Researcher: What is the target here?

Modeller: It is a four helix bundle protein from bacteria, and the sequence modelled may be just one domain of it. The full target sequence is: MGKVFDIKDRTFQYALKAIEVYNKLQSQKNSAGWIIGKQYLRSATSIGANIQEAQSGESKADFIHKYSIAQKEARESLYWLNLLKASKILHNEDLEYLIKETNEIISVITKIIVNTKNGLKNGKKQ

Researcher: The binder is a nanobody, numbered sequentially along the chain shown. The working design to begin with is: EVQLVESGGGLVQAGGSLRLSCVASGITISDRTLAWYRQPPGNERDWVATILGSLTLYADSVKGRFTVSRDNAKNTLYLQMNSLEPEDTATYYCWDMRSQIWGQGTLVTVSS

Predicted starting complex, target first:
């Protein structure tokens, strides 16, 4: 499990599980599940995509911006998962895993943003 | 600035009806995912209903009794509550998913 806590790798694995859940929703005879599943897949895969873009090295401001977008996408993803659960469209171990994992991803991204901003405030640039 | 303002709460007898309103400013509600939540006294905030485009979803406890709708011209979200029960007593909040803004809430008290 050498890189399980690397946010880049973690959000990639998250996206793979989101695809599995999306496919399950698409296989059901429930049009609400199809609609919400599409919304969830878009936001869920965008988390990792924005983190990958942040690796470009453009600037600390660009890095913070990309991570802030990823954070918003993670919060949106959490809403879709909670809606699927509360509406009883989906109720399984994968959903419970993704709810927990999304909360953890939000926490990690938040810490990265705060730490990067604190580095800027400490005036370590000339 | 995004603001959501709930109104229409009050005291009603069991079996009665109320219509709650949530007037939005700073957003256009027609393309938004909006939700109603409620917080019973001394309890956590519970999901009630969601509107997403033409899709409406309801918690099992209110299904068939409550209807969420919107009036785009008035920029207002509604919750029509029929066949009210004492268990429906709560502060009702509207919520916009995109902005993550909550209204201040409107109290509904259902007496037996």
């Amino acid at each position: 499990m050498g890189k399980v806590f690397d946010i880049k790798d973690r959000t990639f694995q998250y996206a793979l599980k989101a695809i599995e859940v999306y496919n399950k929703l698409q296989s059901q005879k429930n049009s609400a599940g199809w609609i919400i599943g599409k919304q969830y897949l878009r936001s869920a895969t965008s988390i990792g995509a924005n983190i990958q873009e942040a690796q470009s090295g453009e600037s600390k401001a660009d890095f913070i911006h990309k991570y802030s977008i990823a954070q918003k996408e993670a919060r949106e993803s959490l809403y879709w998962l909670n809606l699927l659960k509360a509406s009883k469209i989906l109720h399984n171990e994968d959903l419970e895993y993704l709810i927990k994992e999304t909360n953890e991803i939000i926490s990690v991204i938040t810490k990265i943003i705060v730490n990067t901003k604190n580095g800027l405030k400490n005036g370590k640039k000339q | 600035e995004v603001q959501l303002v709930e109104s229409g709460g009050g005291l009603v007898q069991a079996g009665g009806s109320l219509r709650l309103s949530c007037v939005a400013s700073g957003i256009t509600i027609s393309d938004r995912t909006l939700a109603w939540y409620r917080q019973p006294p001394g309890n956590e905030r519970d999901w009630v209903a969601t509107i997403l485009g033409s899709l409406t979803l309801y918690a099992d406890s209110v299904k068939g009794r409550f209807t969420v709708s919107r009036d785009n011209a008035k920029n207002t979200l509604y919750l029509q509550m029929n066949s009210l029960e004492p268990e429906d007593t709560a502060t009702y909040y509207c919520w916009d998913m995109r902005s993550q803004i909550w209204g201040q809430g409107t109290l509904v008290t259902v007496s037996s």

Researcher: Which part of the target does it sit on?

Modeller: Mostly the faces of helices. The target's A32, I35, I36, W80, L83 and A86 give the site a greasy character, Y79 adds a ring with a hydroxyl, and R42, K72, R75, E76 and K88 bring charge around it. The binder meets this with all three CDRs and some framework: W47 lies against the target's L83 and A86, D60 pairs with its K88, and W95 rests on its Y79. Everything said here about structure and binding is computed, not observed in an experiment.

Researcher: Start with CDR2 and CDR3 together, L52H plus M97F. Hypothetically, does this variant bind the target better or worse?

Modeller: Worse, and by a large margin, according to the predictions. In the working design, the binder's L52 touches the target's I35 and W80, while M97 touches E76, Y79 and W80. With both edits, the model doesn't settle on a binding pose it can trust, so the new contacts can't be read. H52 is more polar than leucine, which may suit a greasy spot poorly, but the two edits can't be separated.

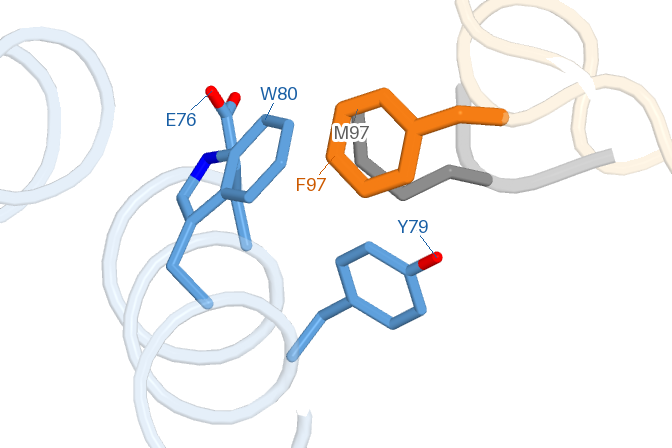
Close-up of the M97F edit, with the old side chain in gray, the new one in orange and the target's E76, Y79 and W80 in blue. Here and below, any dashes link polar atoms that lie close in one sampled model; the text follows the consensus of the predictions, so the two can differ.

Researcher: So L52 and M97 stay. I'm curious whether L52A alone leaves the target bound more firmly than the working design does.

Modeller: No, less firmly, by prediction; the drop is plain but not among the largest sizes. L52 covers the target's I35 and W80, and alanine keeps the greasy character but loses most of the bulk. The likely reason is that too little side chain remains to cover those residues. The predicted pose is again unreliable, so that stays an inference.

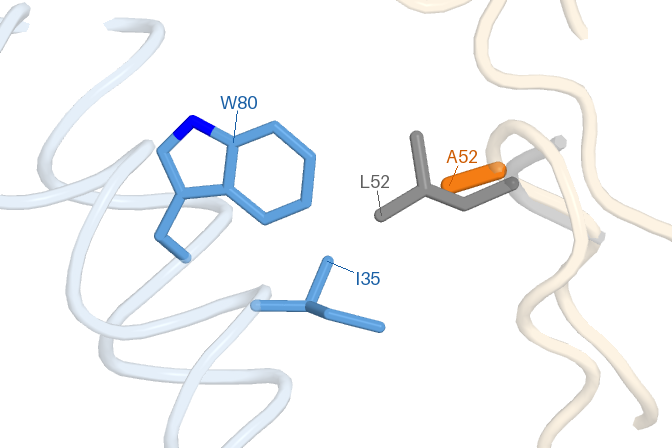
Close-up of the L52A edit beside the target's I35 and W80.

Researcher: Over to CDR1, with the working design unchanged. Would you expect T33I to destabilise the complex?

Modeller: Yes, the complex is likely destabilised, to a plain degree. The binder's T33 rests against the target's W80. Isoleucine is greasier, which sounds suitable beside a tryptophan, but it is also bulkier, and crowding is a possible reason for the loss. No dependable pose comes out to confirm it.

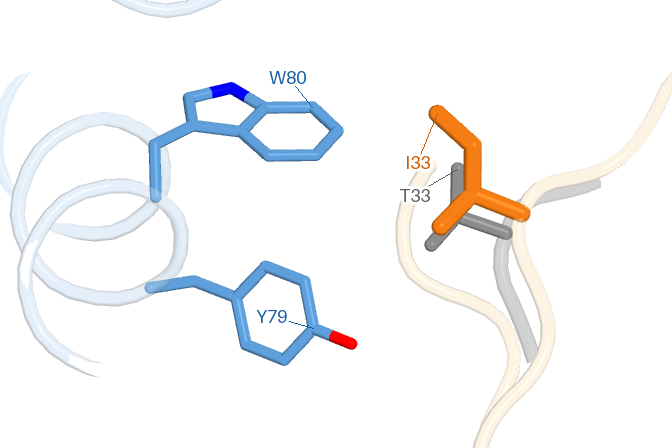
Close-up of the T33I edit beside the target's Y79 and W80.

Researcher: T33 stays, then. Is T50V, in CDR2, a neutral change as far as binding goes?

Modeller: No, it's predicted to be strongly detrimental. T50 does two jobs: it hydrogen-bonds to the target's Y79 and lies against its L83. Valine is close to threonine in size but has no hydroxyl, so it can't make that side-chain hydrogen bond. That missing bond is the simplest explanation, though the variant's own pose is too uncertain to inspect.

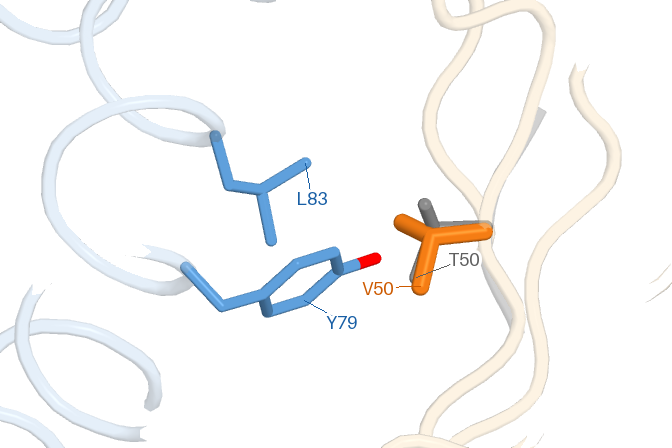
Close-up of the T50V edit beside the target's Y79 and L83.

Researcher: Back to CDR3 on the same working design. Would M97Y make this binder better or worse?

Modeller: Much worse, as modelled. M97 is a slim, flexible chain lying among the target's E76, Y79 and W80. Tyrosine replaces it with a broad, rigid ring, which may not fit the same space. This time the edit stands alone, so the predicted loss belongs to it, even though the model gives no clear view of where the ring would go.

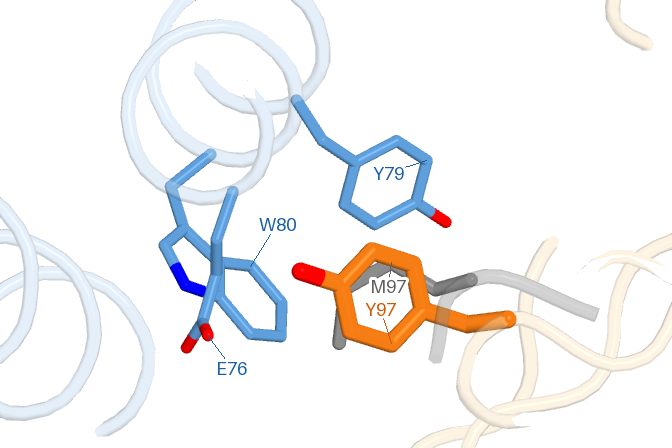
Close-up of the M97Y edit beside the target's E76, Y79 and W80.

Researcher: Next, L52V together with R98K. Is the target bound more firmly than by the working design?

Modeller: Yes, more firmly, by prediction, and this variant becomes the working design. V52 still touches the target's W80, though the contact L52 had with I35 is gone. Position 98, in CDR3, has no steady contact with the target either before or after, and its positive charge is kept. The contacts don't explain the gain, and nothing here says which edit brings it.

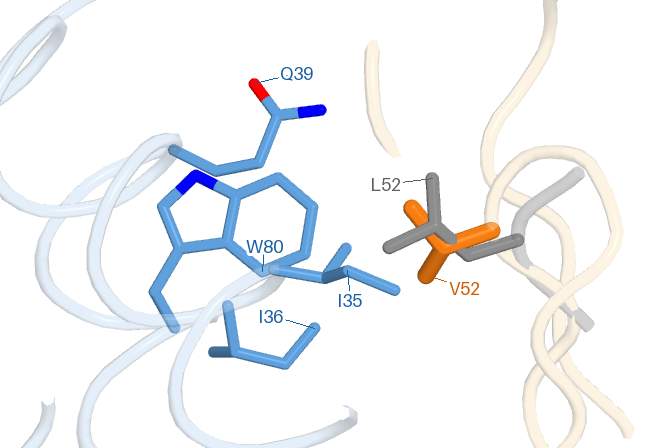
Close-up of the L52V edit beside the target's I35, I36, Q39 and W80.

Researcher: With V52 and K98 now in place, would you expect Q100E to destabilise the complex?

Modeller: Yes, the complex is likely destabilised, and severely. Q100 is in CDR3 and has no steady contact with the target in the working design, so there is no lost contact to blame. A negative charge might even be expected to suit the target's nearby R75. The contacts leave this result unexplained, and the variant's pose is not reliable enough to help.

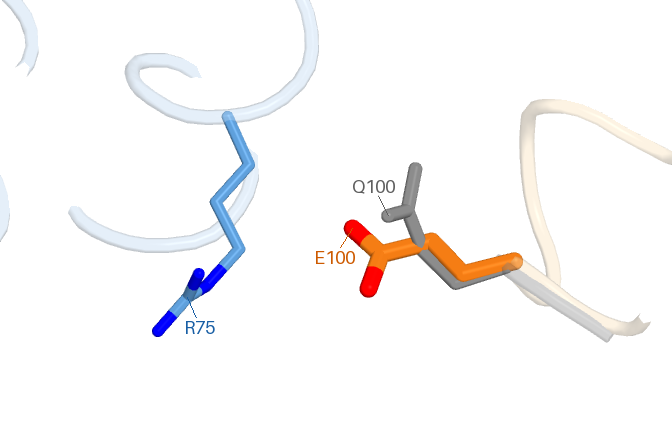
Close-up of the Q100E edit beside the target's R75.

Researcher: Q100 stays. Consider two CDR2 edits, L55S and L57R. Is the pair neutral for binding?

Modeller: No, it's detrimental, with a large predicted loss. The binder's L55 nestles against the target's A32, I35 and I36, and L57 against I36, L83 and I89. The pair swaps two greasy side chains for a small polar one and a charged one, a poor match for such surroundings. Which edit does the harm can't be told from this variant, and the model is unsure how it would sit.

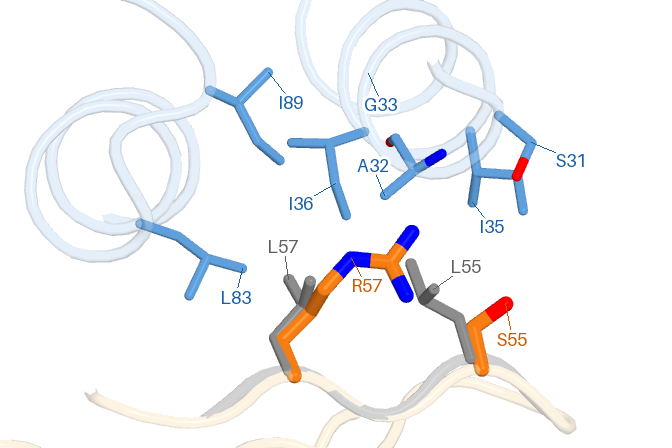
Close-up of the L57R and L55S edits, laid onto the earlier design's pose, with the target's S31, A32, G33, I35, I36, L83 and I89.

Researcher: What about T33S with L55P, better or worse than the working design?

Modeller: Far worse, by prediction. T33 touches the target's W80, and L55 fills in against A32, I35 and I36. Serine is slightly smaller than threonine, while proline is smaller than leucine and stiffens the backbone, so reduced greasy cover at 55 is a possible cause. The edits came together, though, and no trustworthy pose divides the blame.

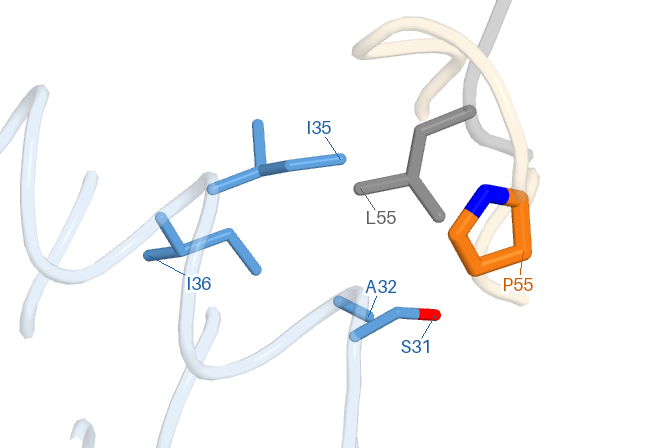
Close-up of the L55P edit beside the target's S31, A32, I35 and I36.

Researcher: Both positions keep their residues. Does L57R by itself hold the target more firmly?

Modeller: No, much less firmly in the predictions. This isolates one half of the earlier pair: L57R is enough for a large loss without any edit at 55. Arginine puts a long, charged chain where leucine had met the target's I36, L83 and I89, and those greasy residues offer the charge no partner. That is the likely reason, as the model can't place the variant with confidence.

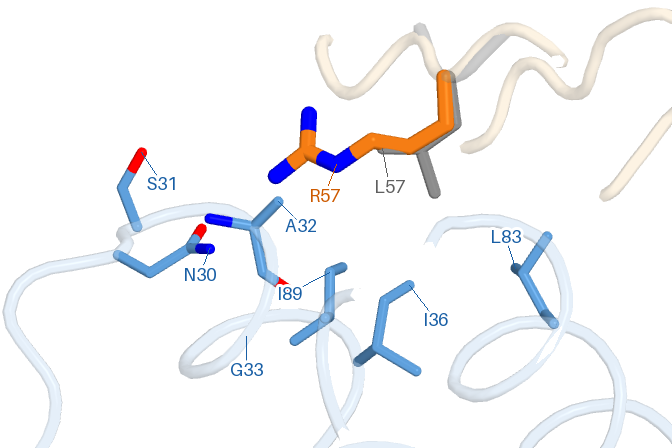
Close-up of the L57R edit, laid onto the earlier design's pose, with the target's N30, S31, A32, G33, I36, L83 and I89.

Researcher: L57 stays too. Would T33M plus T50I destabilise the complex?

Modeller: Yes, very likely, and by a lot. T33 lies on the target's W80; T50 hydrogen-bonds to Y79 and also touches Y79 and L83. Isoleucine, like the valine tried earlier, has no hydroxyl to keep that bond, which fits the predicted loss. Methionine at 33 may contribute, but its share is unknown, and the pose is once more unclear.

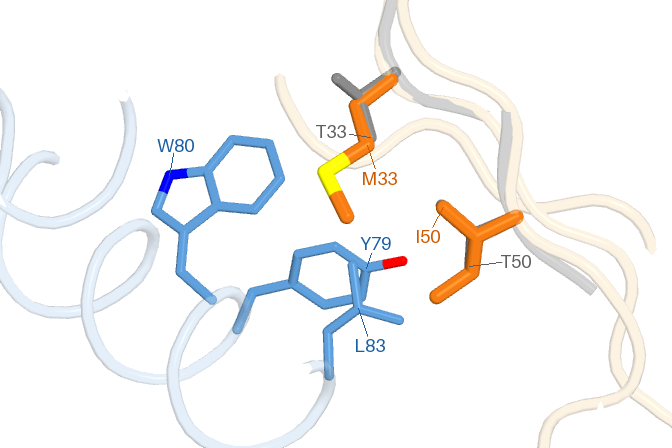
Close-up of the T33M and T50I edits, laid onto the earlier design's pose, with the target's Y79, W80 and L83.

Researcher: Is M97L neutral as far as binding goes?

Modeller: No, it's predicted to be beneficial, and L97 joins the working design. The leucine touches the same target residues as the methionine did: E76, Y79 and W80. It is also greasy and not aromatic, but more compact and less floppy, which may let it hold its place more easily. The binder's Q100 now lies against the target's R75 as well. As a single edit, M97L earns the predicted gain.

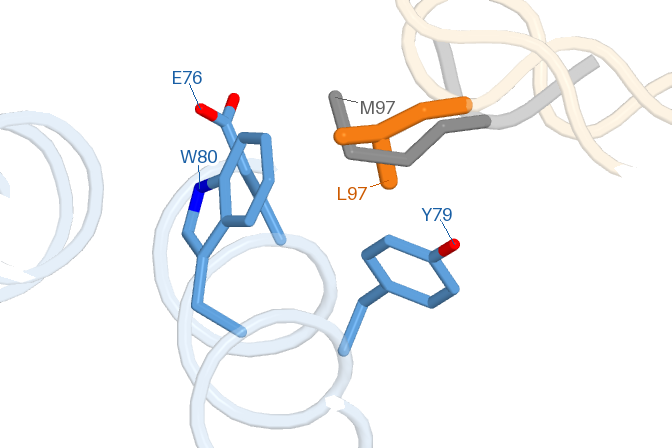
Close-up of the M97L edit beside the target's E76, Y79 and W80.

Researcher: With L97 in place, does A35F, in CDR1, make the binder better or worse?

Modeller: Much worse, as computed. A35 only grazes the target's Y79, so one might imagine a larger ring reaching it better. Phenylalanine is far bulkier than alanine, however, and probably needs more room than this spot has. The model finds no pose it can stand behind.

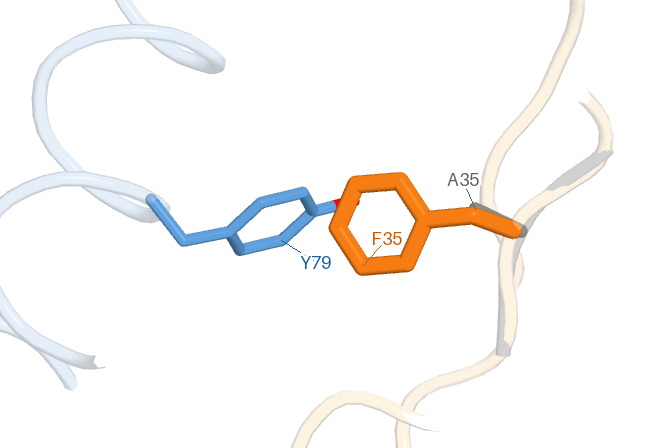
Close-up of the A35F edit, laid onto the earlier design's pose, with the target's Y79.

Researcher: A35 stays. Now T33P with Q100E, the second of which was tried before on an earlier working design. Is the target held more firmly?

Modeller: Yes, more firmly, by prediction, so P33 and E100 are carried forward. P33 still touches the target's W80. E100 now forms salt bridges with the target's K72 and R75, opposite charges that suit each other. The binder's K98 also gains a salt bridge with E76 and a hydrogen bond from its backbone to K72, though it sits near the like-charged R42. Q100E alone did badly when 97 was methionine and 33 threonine; either difference, or both, could matter. The gain belongs to the pair.

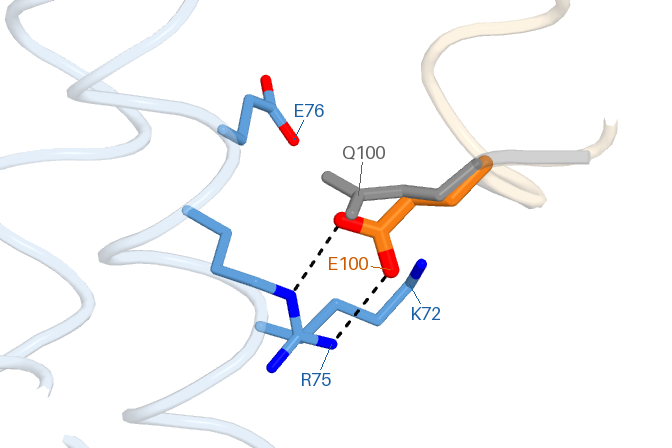
Close-up of the Q100E edit beside the target's K72, R75 and E76.

Researcher: Would V52G destabilise this new working design?

Modeller: Yes, the complex is likely destabilised, to a large degree. V52 touches the target's W80, and glycine has no side chain to do so. Glycine also makes the loop more flexible, but the lost greasy cover is the simpler inference. The predicted pose is no longer dependable.

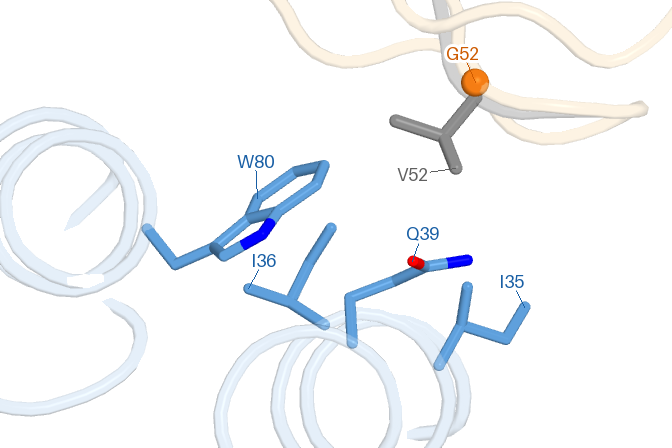
Close-up of the V52G edit, laid onto the earlier design's pose, with the target's I35, I36, Q39 and W80.

Researcher: V52 stays. Is T50Q with L97W a neutral change?

Modeller: No, it's detrimental, and the predicted loss is large. T50 bonds to the target's Y79 and touches L83, while L97 lies among E76, Y79 and W80. Glutamine is polar but longer than threonine, and tryptophan is much bulkier than leucine, so both may be too big for their places. The variant doesn't separate them, nor does it yield a firm pose.

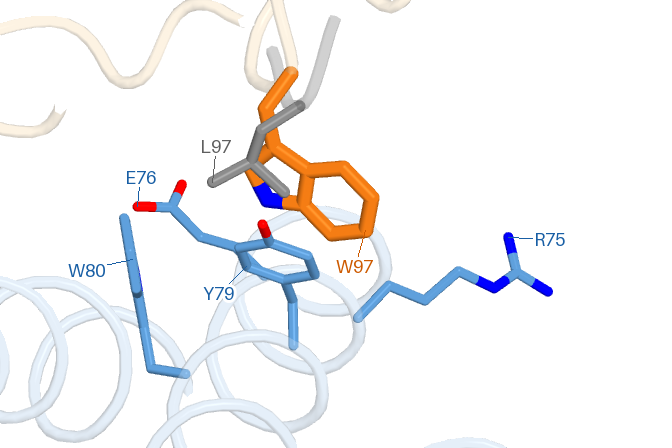
Close-up of the L97W edit beside the target's R75, E76, Y79 and W80.

Researcher: And T50F with S99Y, better or worse?

Modeller: Far worse, in the predictions. Phenylalanine can't replace T50's side-chain hydrogen bond to the target's Y79, and it is much larger. S99, in CDR3, makes only marginal contact with the target's K72, so tyrosine gives up little there but adds bulk. Either edit could be responsible, and the pose is too doubtful to say.

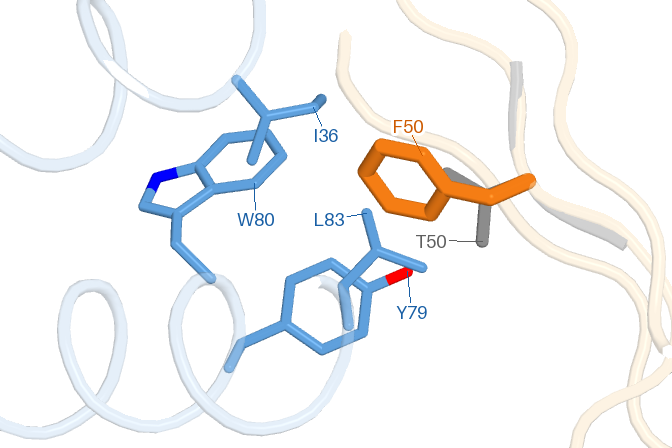
Close-up of the T50F edit, laid onto the earlier design's pose, with the target's I36, Y79, W80 and L83.

Researcher: Where does that leave the working design?

Modeller: The best overall is the variant carrying T33P, L52V, M97L, R98K and Q100E. It is predicted to bind far better than the starting design, with a confidently modelled interface. Its sequence is: EVQLVESGGGLVQAGGSLRLSCVASGITISDRPLAWYRQPPGNERDWVATIVGSLTLYADSVKGRFTVSRDNAKNTLYLQMNSLEPEDTATYYCWDLKSEIWGQGTLVTVSS

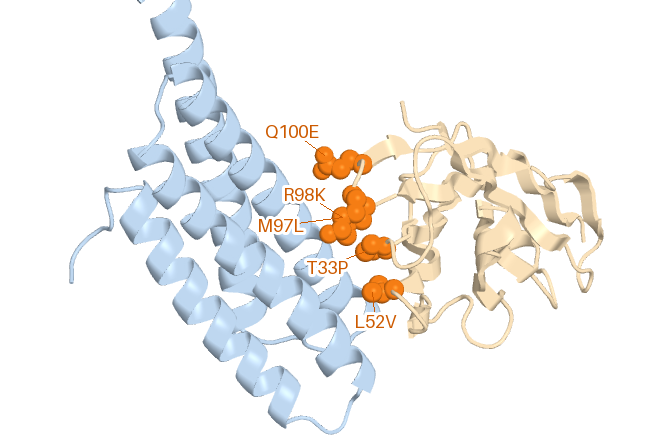
The whole final complex, with the target in pale blue, the binder in pale orange and the side chains that differ from the start as orange spheres.

Researcher: What does this target want from a binder?

Modeller: The predictions favor greasy side chains of the right size over its helices. At 55 and 57, leucine covers the target's A32, I35, I36, L83 and I89. Arginine at 57 is clearly disfavored; serine and proline at 55 failed only alongside other edits. At 52, valine serves in the best design, while alanine and glycine appear too small.

Researcher: And around the target's Y79 and W80?

Modeller: Keep threonine at 50, the one residue there that both bonds to Y79 and touches L83; valine alone was costly, and isoleucine, glutamine and phenylalanine failed in pairs. At 97, leucine is favored over methionine, and tyrosine is best avoided. Phenylalanine and tryptophan there also look doubtful, though each was tested with a second edit. At 33, a compact threonine or proline is compatible with good predictions, while isoleucine is not. Keep 35 small.

Researcher: What about charge?

Modeller: Place it where the target has a partner. D60 pairs with K88, K98 with E76, and E100 with K72 and R75. But E100 depends on its surroundings, so a matching charge isn't a guarantee. W47 and W95 also contribute contacts, to L83, A86 and S87 and to Y79 respectively, but neither was varied, so how much they matter remains untested.